Substitutions in a minibinder against ClpS

The starting design was a 64-residue minibinder with two helices, and it had no reliably predicted position on its target, the cyanobacterial ATP-dependent Clp protease adapter protein ClpS. Binding was never measured, so every structure and outcome described here was computed.

The target sequence was: MSTQVINKPDTKSNTKRRHDPGYKVLLHNDSYNTMEYVVQVLMETVSLSEPQAVSVMMETHQTGVGLVTTCALEHAEFYCESLKSRGLTSTIEPAE

The starting binder sequence was: MSLSPFNEEILEENRDRILLRILIREYEEAEREGDEERMARAFSNLTALAAELAERRARRRAAQ

A model of the two together, with the target as the first chain:
């Protein structure tokens, strides 16, 4: 009976995302927020471990930009908006 | 019992936060003073500590 719906939900619907590298969520340096606050926000909003959050914060501070995570566009947009709502400067870009 | 495994984990996490905070402050102070050698040392120590804490946290979860 239900041949098309039950067989494979991924047949035709995923043709253009065969290999989607996702989007980078980037954090940009600023002089307003303390390093401790940046670490706290990364842990709370992106669920980074404490060491991961420290690594991102240090990269951002030292080089001007840090890679927070790479994920699907919808999640990347959500993280970026959440970071901005907490007072941080964030952008996203294609992982390629 | 005052120190369950859960409470010990919280105390360890607090100690880790304090250590990371001290090193972050050292980096920021060195940066304000333009002391490149202290900045490099603080950065190296922060990177090493963060890696060690990540490894320790993973090991502790596997042992539970």
């Amino acid at each position: 009976m239900s041949t098309q719906v039950i067989n494979k939900p991924d047949t035709k619907s995923n043709t253009k995302r065969r290999h989607d590298p996702g989007y980078k969520v980037l954090l940009h340096n600023d002089s307003y927020n303390t390093m401790e606050y940046v670490v706290q926000v990364l842990m709370e909003t992106v669920s980074l471990s404490e060491p991961q959050a420290v690594s991102v914060m240090m990269e951002t501070h030292q080089t001007g930009v840090g890679l927070v995570t790479t994920c699907a566009l919808e999640h990347a947009e959500f993280y970026c908006e959440s970071l901005k709502s907490r007072g941080l400067t964030s952008t996203i870009e294609p992982a390629e | 019992m005052s120190l369950s495994p859960f409470n010990e984990e919280i105390l360890e996490e607090n100690r880790d936060r304090i250590l990371l905070r001290i090193l972050i402050r050292e980096y920021e102070e060195a940066e304000r003073e333009g002391d490149e050698e202290r900045m490099a040392r603080a950065f190296s120590n922060l990177t090493a500590l963060a890696a060690e804490l990540a490894e320790r946290r993973a090991r502790r979860r596997a042992a539970q």

The first candidate, F43→L in the binder's second helix, was predicted to roughly preserve the affinity of the starting design. Neither version settled on the target, so there were no contacts to compare, and F43 stayed.

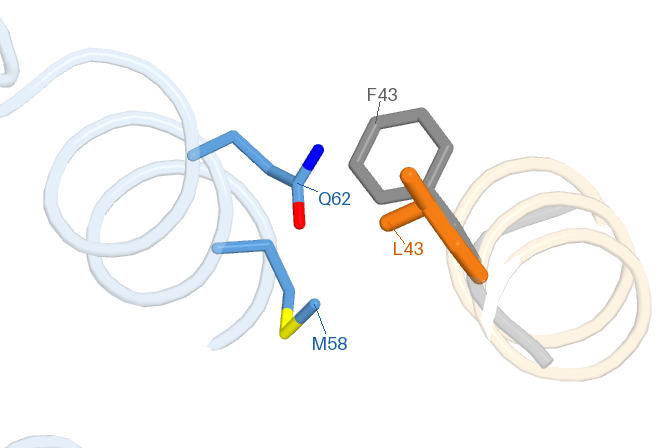
Binder F43→L is shown with the old side chain in gray, the new one in orange, and target M58 and Q62 in blue. These views use one predicted model apiece and draw its polar contacts as dashes; the text follows the consensus of the predictions, so the two can differ.

With E31→H in the binder's first helix, predicted binding was essentially unaffected. Exchanging a carboxylate for an imidazole ring left the binder's placement uncertain, and E31 was retained.

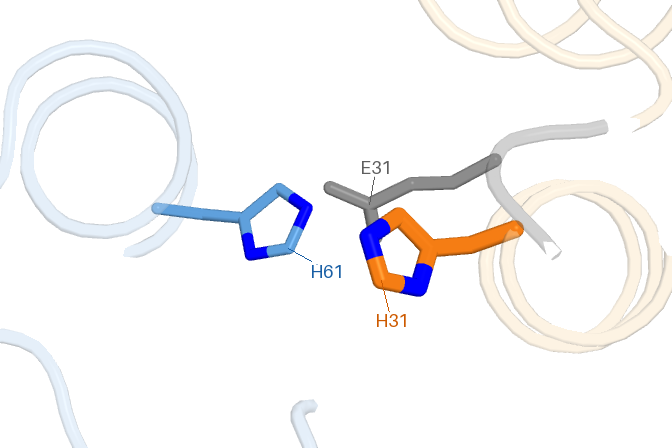
Binder E31→H is shown with target H61.

According to the model, A54→E in the second helix likely enhanced binding. The binder now took a defined position, with its new glutamate hydrogen bonding to target S49 and Q52 and lying against Q52. Glutamate can accept hydrogen bonds from a hydroxyl or an amide, as alanine's methyl cannot, and this probably helped anchor the helix. The candidate became the best design so far.

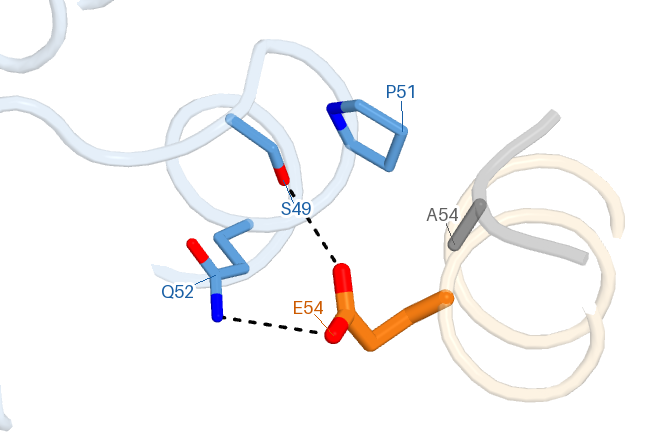
Binder A54→E is shown with target S49, P51 and Q52.

For E28→Q in the first helix, combined with L46→F, A50→E and E54→L in the second, predicted binding was much lower. Binder E28 had hydrogen bonded to the backbone of target M35, binder L46 had rested on target V54 and M58, and binder A50 on target P51 and V54. Afterwards the binder could not be placed reliably. Losing the hydrogen bonds of binder E54, adding a bulky ring or putting a charge on a nonpolar surface could each have contributed. All four were discarded.

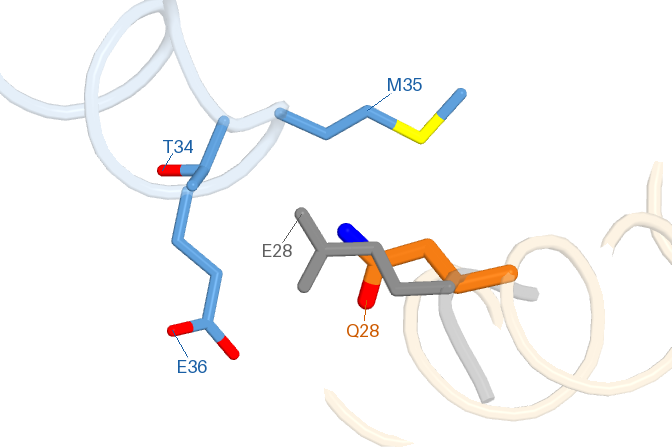
Binder E28→Q is shown with target T34, M35 and E36.

Y27→E in the first helix was computed to be unfavorable for binding. The tyrosine had lain against target M35, M58 and H61 and hydrogen bonded to H61, whereas the glutamate variant had no clear position. A charged side chain was presumably a poor replacement for a broad ring beside methionines, and Y27 stayed.

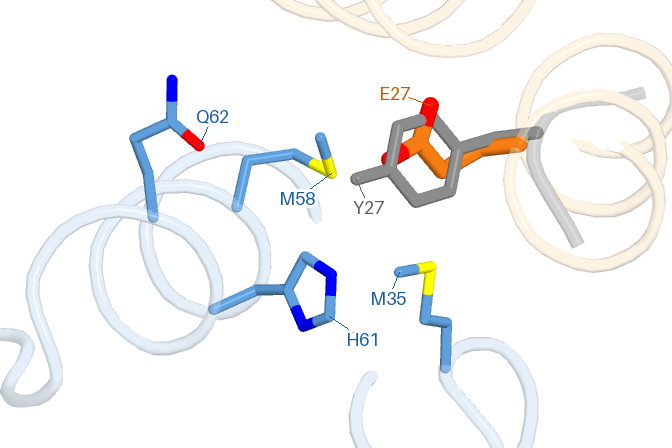
Binder Y27→E is shown with target M35, M58, H61 and Q62.

For the I24→K variant, also in the first helix, the predicted strength of binding shrank sharply. Isoleucine had nestled against target M35 and M57, and with lysine the arrangement of the complex became uncertain. The likely cost was pulling a charged amine out of water into a nonpolar patch. I24 was kept.

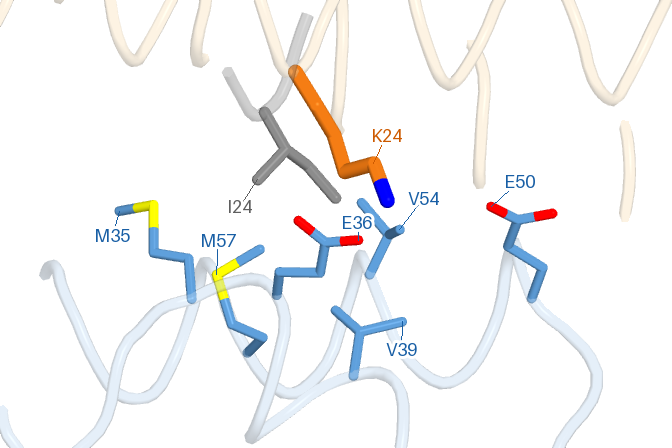
Binder I24→K is shown with target M35, E36, V54 and M57.

E31→K, compared with the best design so far, was predicted to reduce affinity. This first-helix glutamate had hydrogen bonded to target H61, and the lysine variant lacked a dependable placement. Lysine's charged amine cannot accept a hydrogen bond, which may have mattered. Histidine here had been neutral, but in a design with no defined interface to lose. E31 remained.

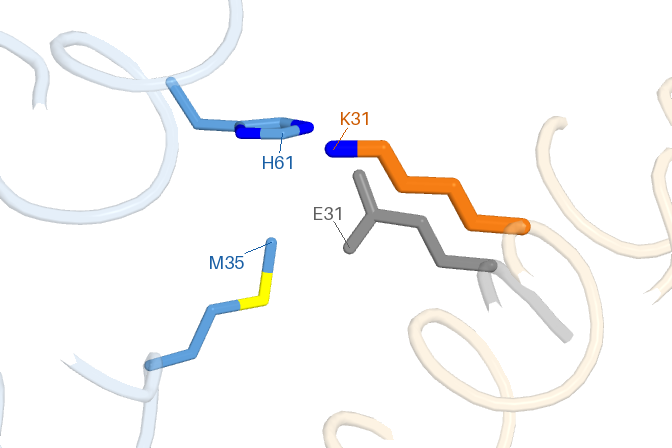
Binder E31→K is shown with target M35 and H61.

With L20→N in the first helix, modelled binding suffered badly. Leucine had leaned on target E50, while asparagine left the binder without a settled position. Glutamate has a nonpolar stem beneath its charge, and leucine plausibly covered it better than a small polar amide could. The substitution was dropped.

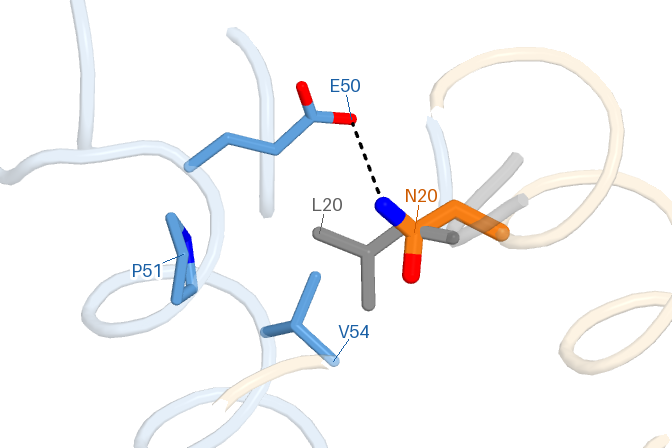
Binder L20→N is shown with target E50, P51 and V54.

By the model's account, S2→R likely had no appreciable effect on binding. In this loop at the binder's amino terminus, neither residue made lasting contact with the target, so the added charge had no evident partner. S2 stayed.

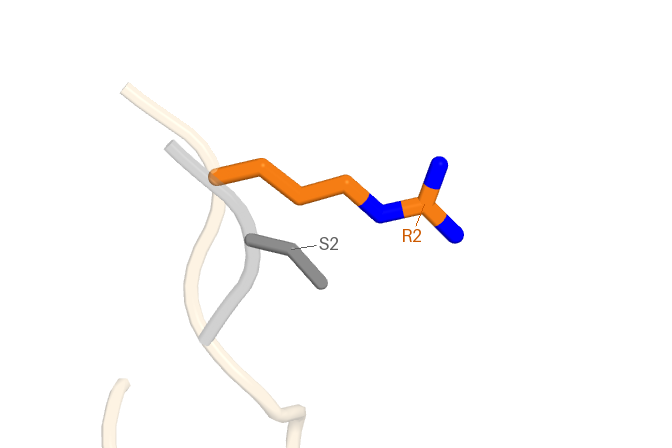
Binder S2→R is shown with the old binder laid onto the new pose and no target residue near enough to draw.

For F43→W in the second helix, predicted binding was higher. Phenylalanine had touched target M58 and Q62, and tryptophan kept both while also reaching H61. On the first helix, binder R21 gained a salt bridge to target E36 and binder I24 came against that same glutamate, although binder L46 and A50 lost touch with target V54. The larger ring seemed to cover more surface and adjust how both helices sat. It was carried forward.

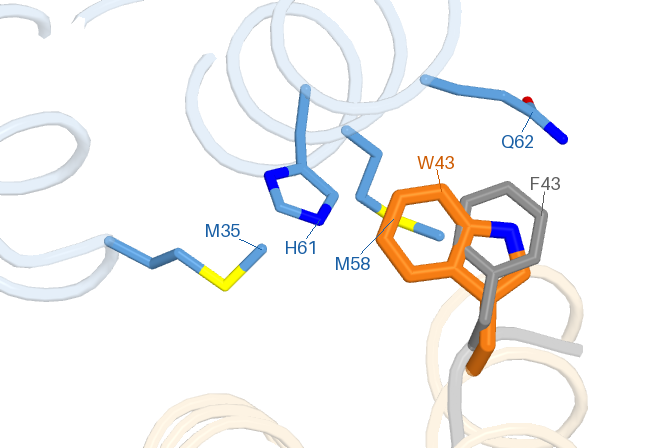
Binder F43→W is shown with target M35, M58, H61 and Q62.

For the R25→F variant in the first helix, the computed strength of binding fell. Arginine had formed a salt bridge with target E36, whereas phenylalanine found no consistent partner. Binder L46 regained contact with target V54, but this apparently did not repay the lost charge pair. R25 was kept.

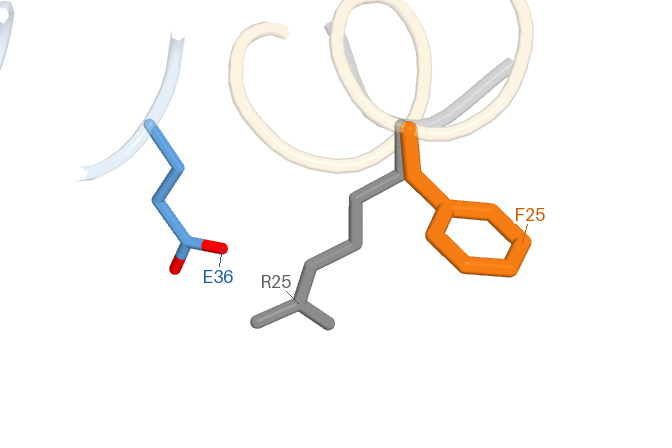
Binder R25→F is shown with target E36.

Y27→H in the first helix, set against the best design so far, was predicted to reduce affinity. Histidine still met target M35 but lost tyrosine's packing and hydrogen bond with target H61. Together with the glutamate result, this suggested that the position needed both a ring and the reach of tyrosine's hydroxyl. Y27 again stayed.

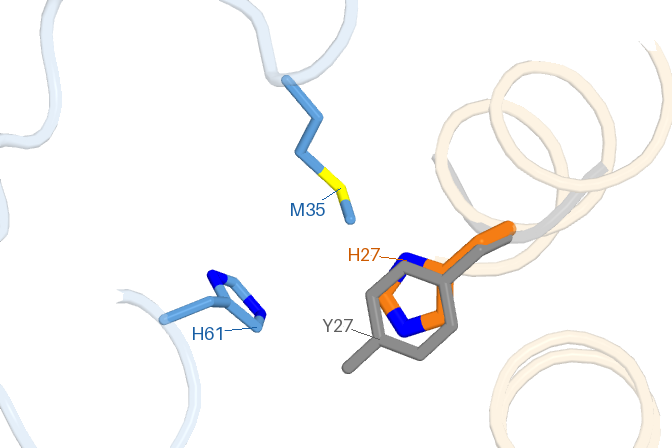
Binder Y27→H is shown with target M35 and H61.

With R57→L, late in the second helix, predicted binding improved. Arginine had only grazed target S49 and Q52, while leucine sat against target P51. Proline's ring offers a nonpolar surface, which probably suited leucine better than a long, flexible cation. This became the best design so far.

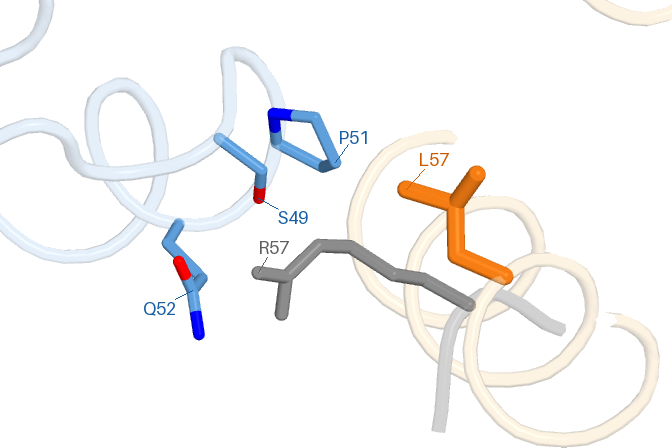
Binder R57→L is shown with target S49, P51 and Q52.

The model indicated that A50→V in the second helix likely enhanced binding. Alanine had contacted target P51, and valine instead met V54 and S55, a turn farther along the same target helix. Its extra methyl groups plausibly filled space between the helices, and it was carried forward.

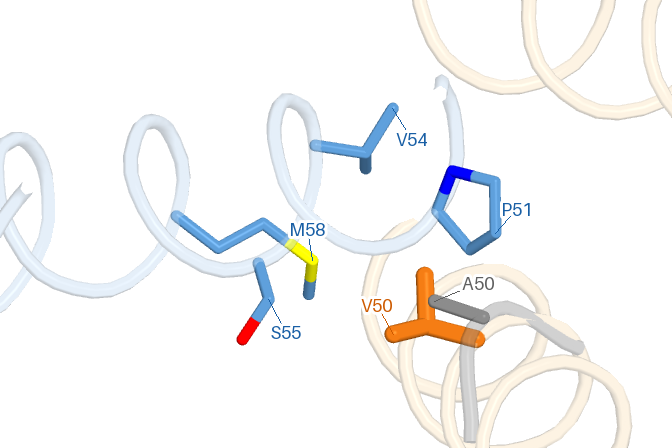
Binder A50→V is shown with target P51, V54, S55 and M58.

For N7→E in the first helix, together with N45→A, T47→S and L57→E in the second, predicted binding was higher. Binder positions 7 and 45 made no persistent target contact before or after, and position 47 only brushed target M58 either way. Binder L57 had by then been just skimming target S49 and P51, whereas glutamate hydrogen bonded to S49 and lay against P51. Binder R21 lost its salt bridge to target E36. The new contacts at position 57 were the most visible explanation, but no candidate isolated that substitution. All four were adopted.

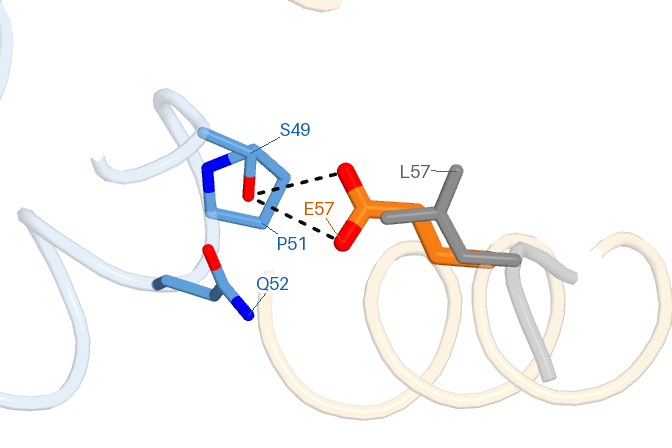
Binder L57→E is shown with target S49, P51 and Q52.

R17→Q in the first helix was about neutral for modelled binding. Both side chains rested on target E50, which suggested that this contact did not depend on a positive charge. The best design so far kept R17.

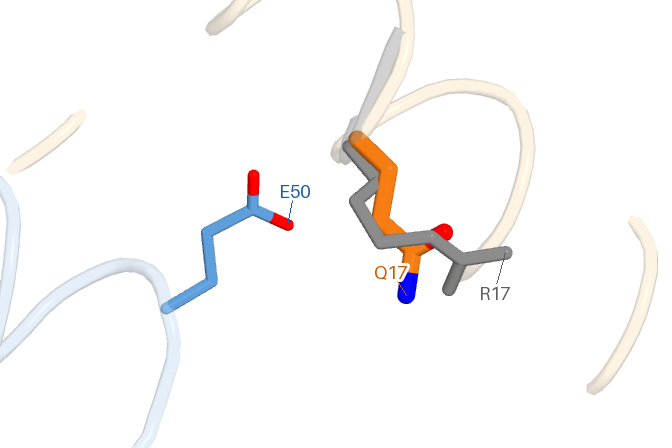
Binder R17→Q is shown with target E50.

For the E54→D variant in the second helix, the predicted strength of binding shrank. At this stage the glutamate lay against target P51 and no longer made its earlier hydrogen bonds. Aspartate, with the same charge but one methylene fewer, scarcely reached the proline. Binder I24 also lost target V54, binder V50 lost target S55, and binder E57 lost its hydrogen bond to target S49. Side-chain length here appeared to support the wider fit, and E54 remained.

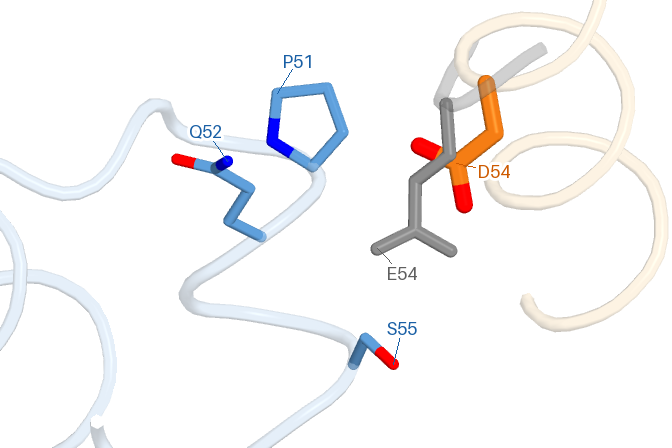
Binder E54→D is shown with target P51, Q52 and S55.

I24→L and E28→K in the first helix, with W43→L and E57→R in the second, were predicted to reduce affinity greatly relative to the best design so far. Binder I24 had touched target M35, E36, V54 and M57, but leucine kept only M57. Binder L43 did not reach target H61, and binder R57 touched target S49 without the hydrogen bond or the P51 contact. Binder K28 replaced a like-charge encounter with target E36 by a salt bridge, but gave up target T34 and the hydrogen bond to the M35 backbone.

Elsewhere, binder R25 lost its packing and salt bridge with target E36, and binder R17 left target E50. New contacts from binder Y27, E31 and V50 to target M58, H61 and P51, respectively, evidently did not compensate. The loss could not be assigned to any one substitution, and none was kept.

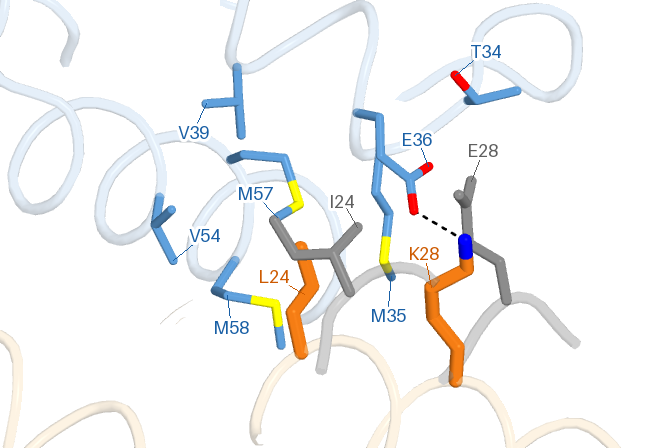
Binder I24→L and E28→K are shown with target T34, M35, E36, V54 and M57.

The best design overall carried N7→E, F43→W, N45→A, T47→S, A50→V, A54→E and R57→E, the last by way of leucine. It was predicted to bind far better than the starting design, with a confidently modelled interface.

Its sequence was: MSLSPFEEEILEENRDRILLRILIREYEEAEREGDEERMARAWSALSALVAELEEREARRRAAQ

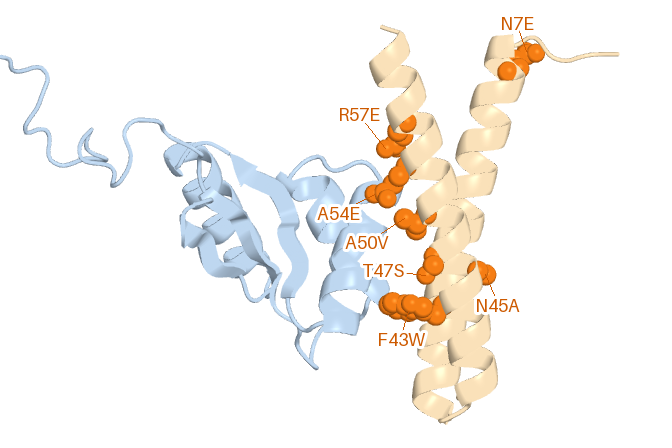
The whole final complex is shown with the target in pale blue, the binder in pale orange, and side chains that differ from the start as orange spheres.

Taken together, the predictions favored a binder that covered the target's nonpolar M35, V54, M57 and M58 with closely fitting side chains. On the binder, that meant isoleucine at 24, leucine at 46 and valine at 50, with tyrosine at 27 and tryptophan at 43 large enough to reach target H61 as well. Binder L20 and L53 extended the packing to target E50 and P51, respectively.

Around this core, the favored design paired binder R21 with target E50 and binder R25 with target E36, while binder E28 hydrogen bonded to the backbone of target M35. Glutamates at binder positions 54 and 57 lay against target P51, the latter also hydrogen bonding to target S49. The predictions argued against a charge at binder position 24 or 27, a small polar residue at 20, lysine at 31, removing the positive charge at 25, and shortening the side chain at 27 or 54.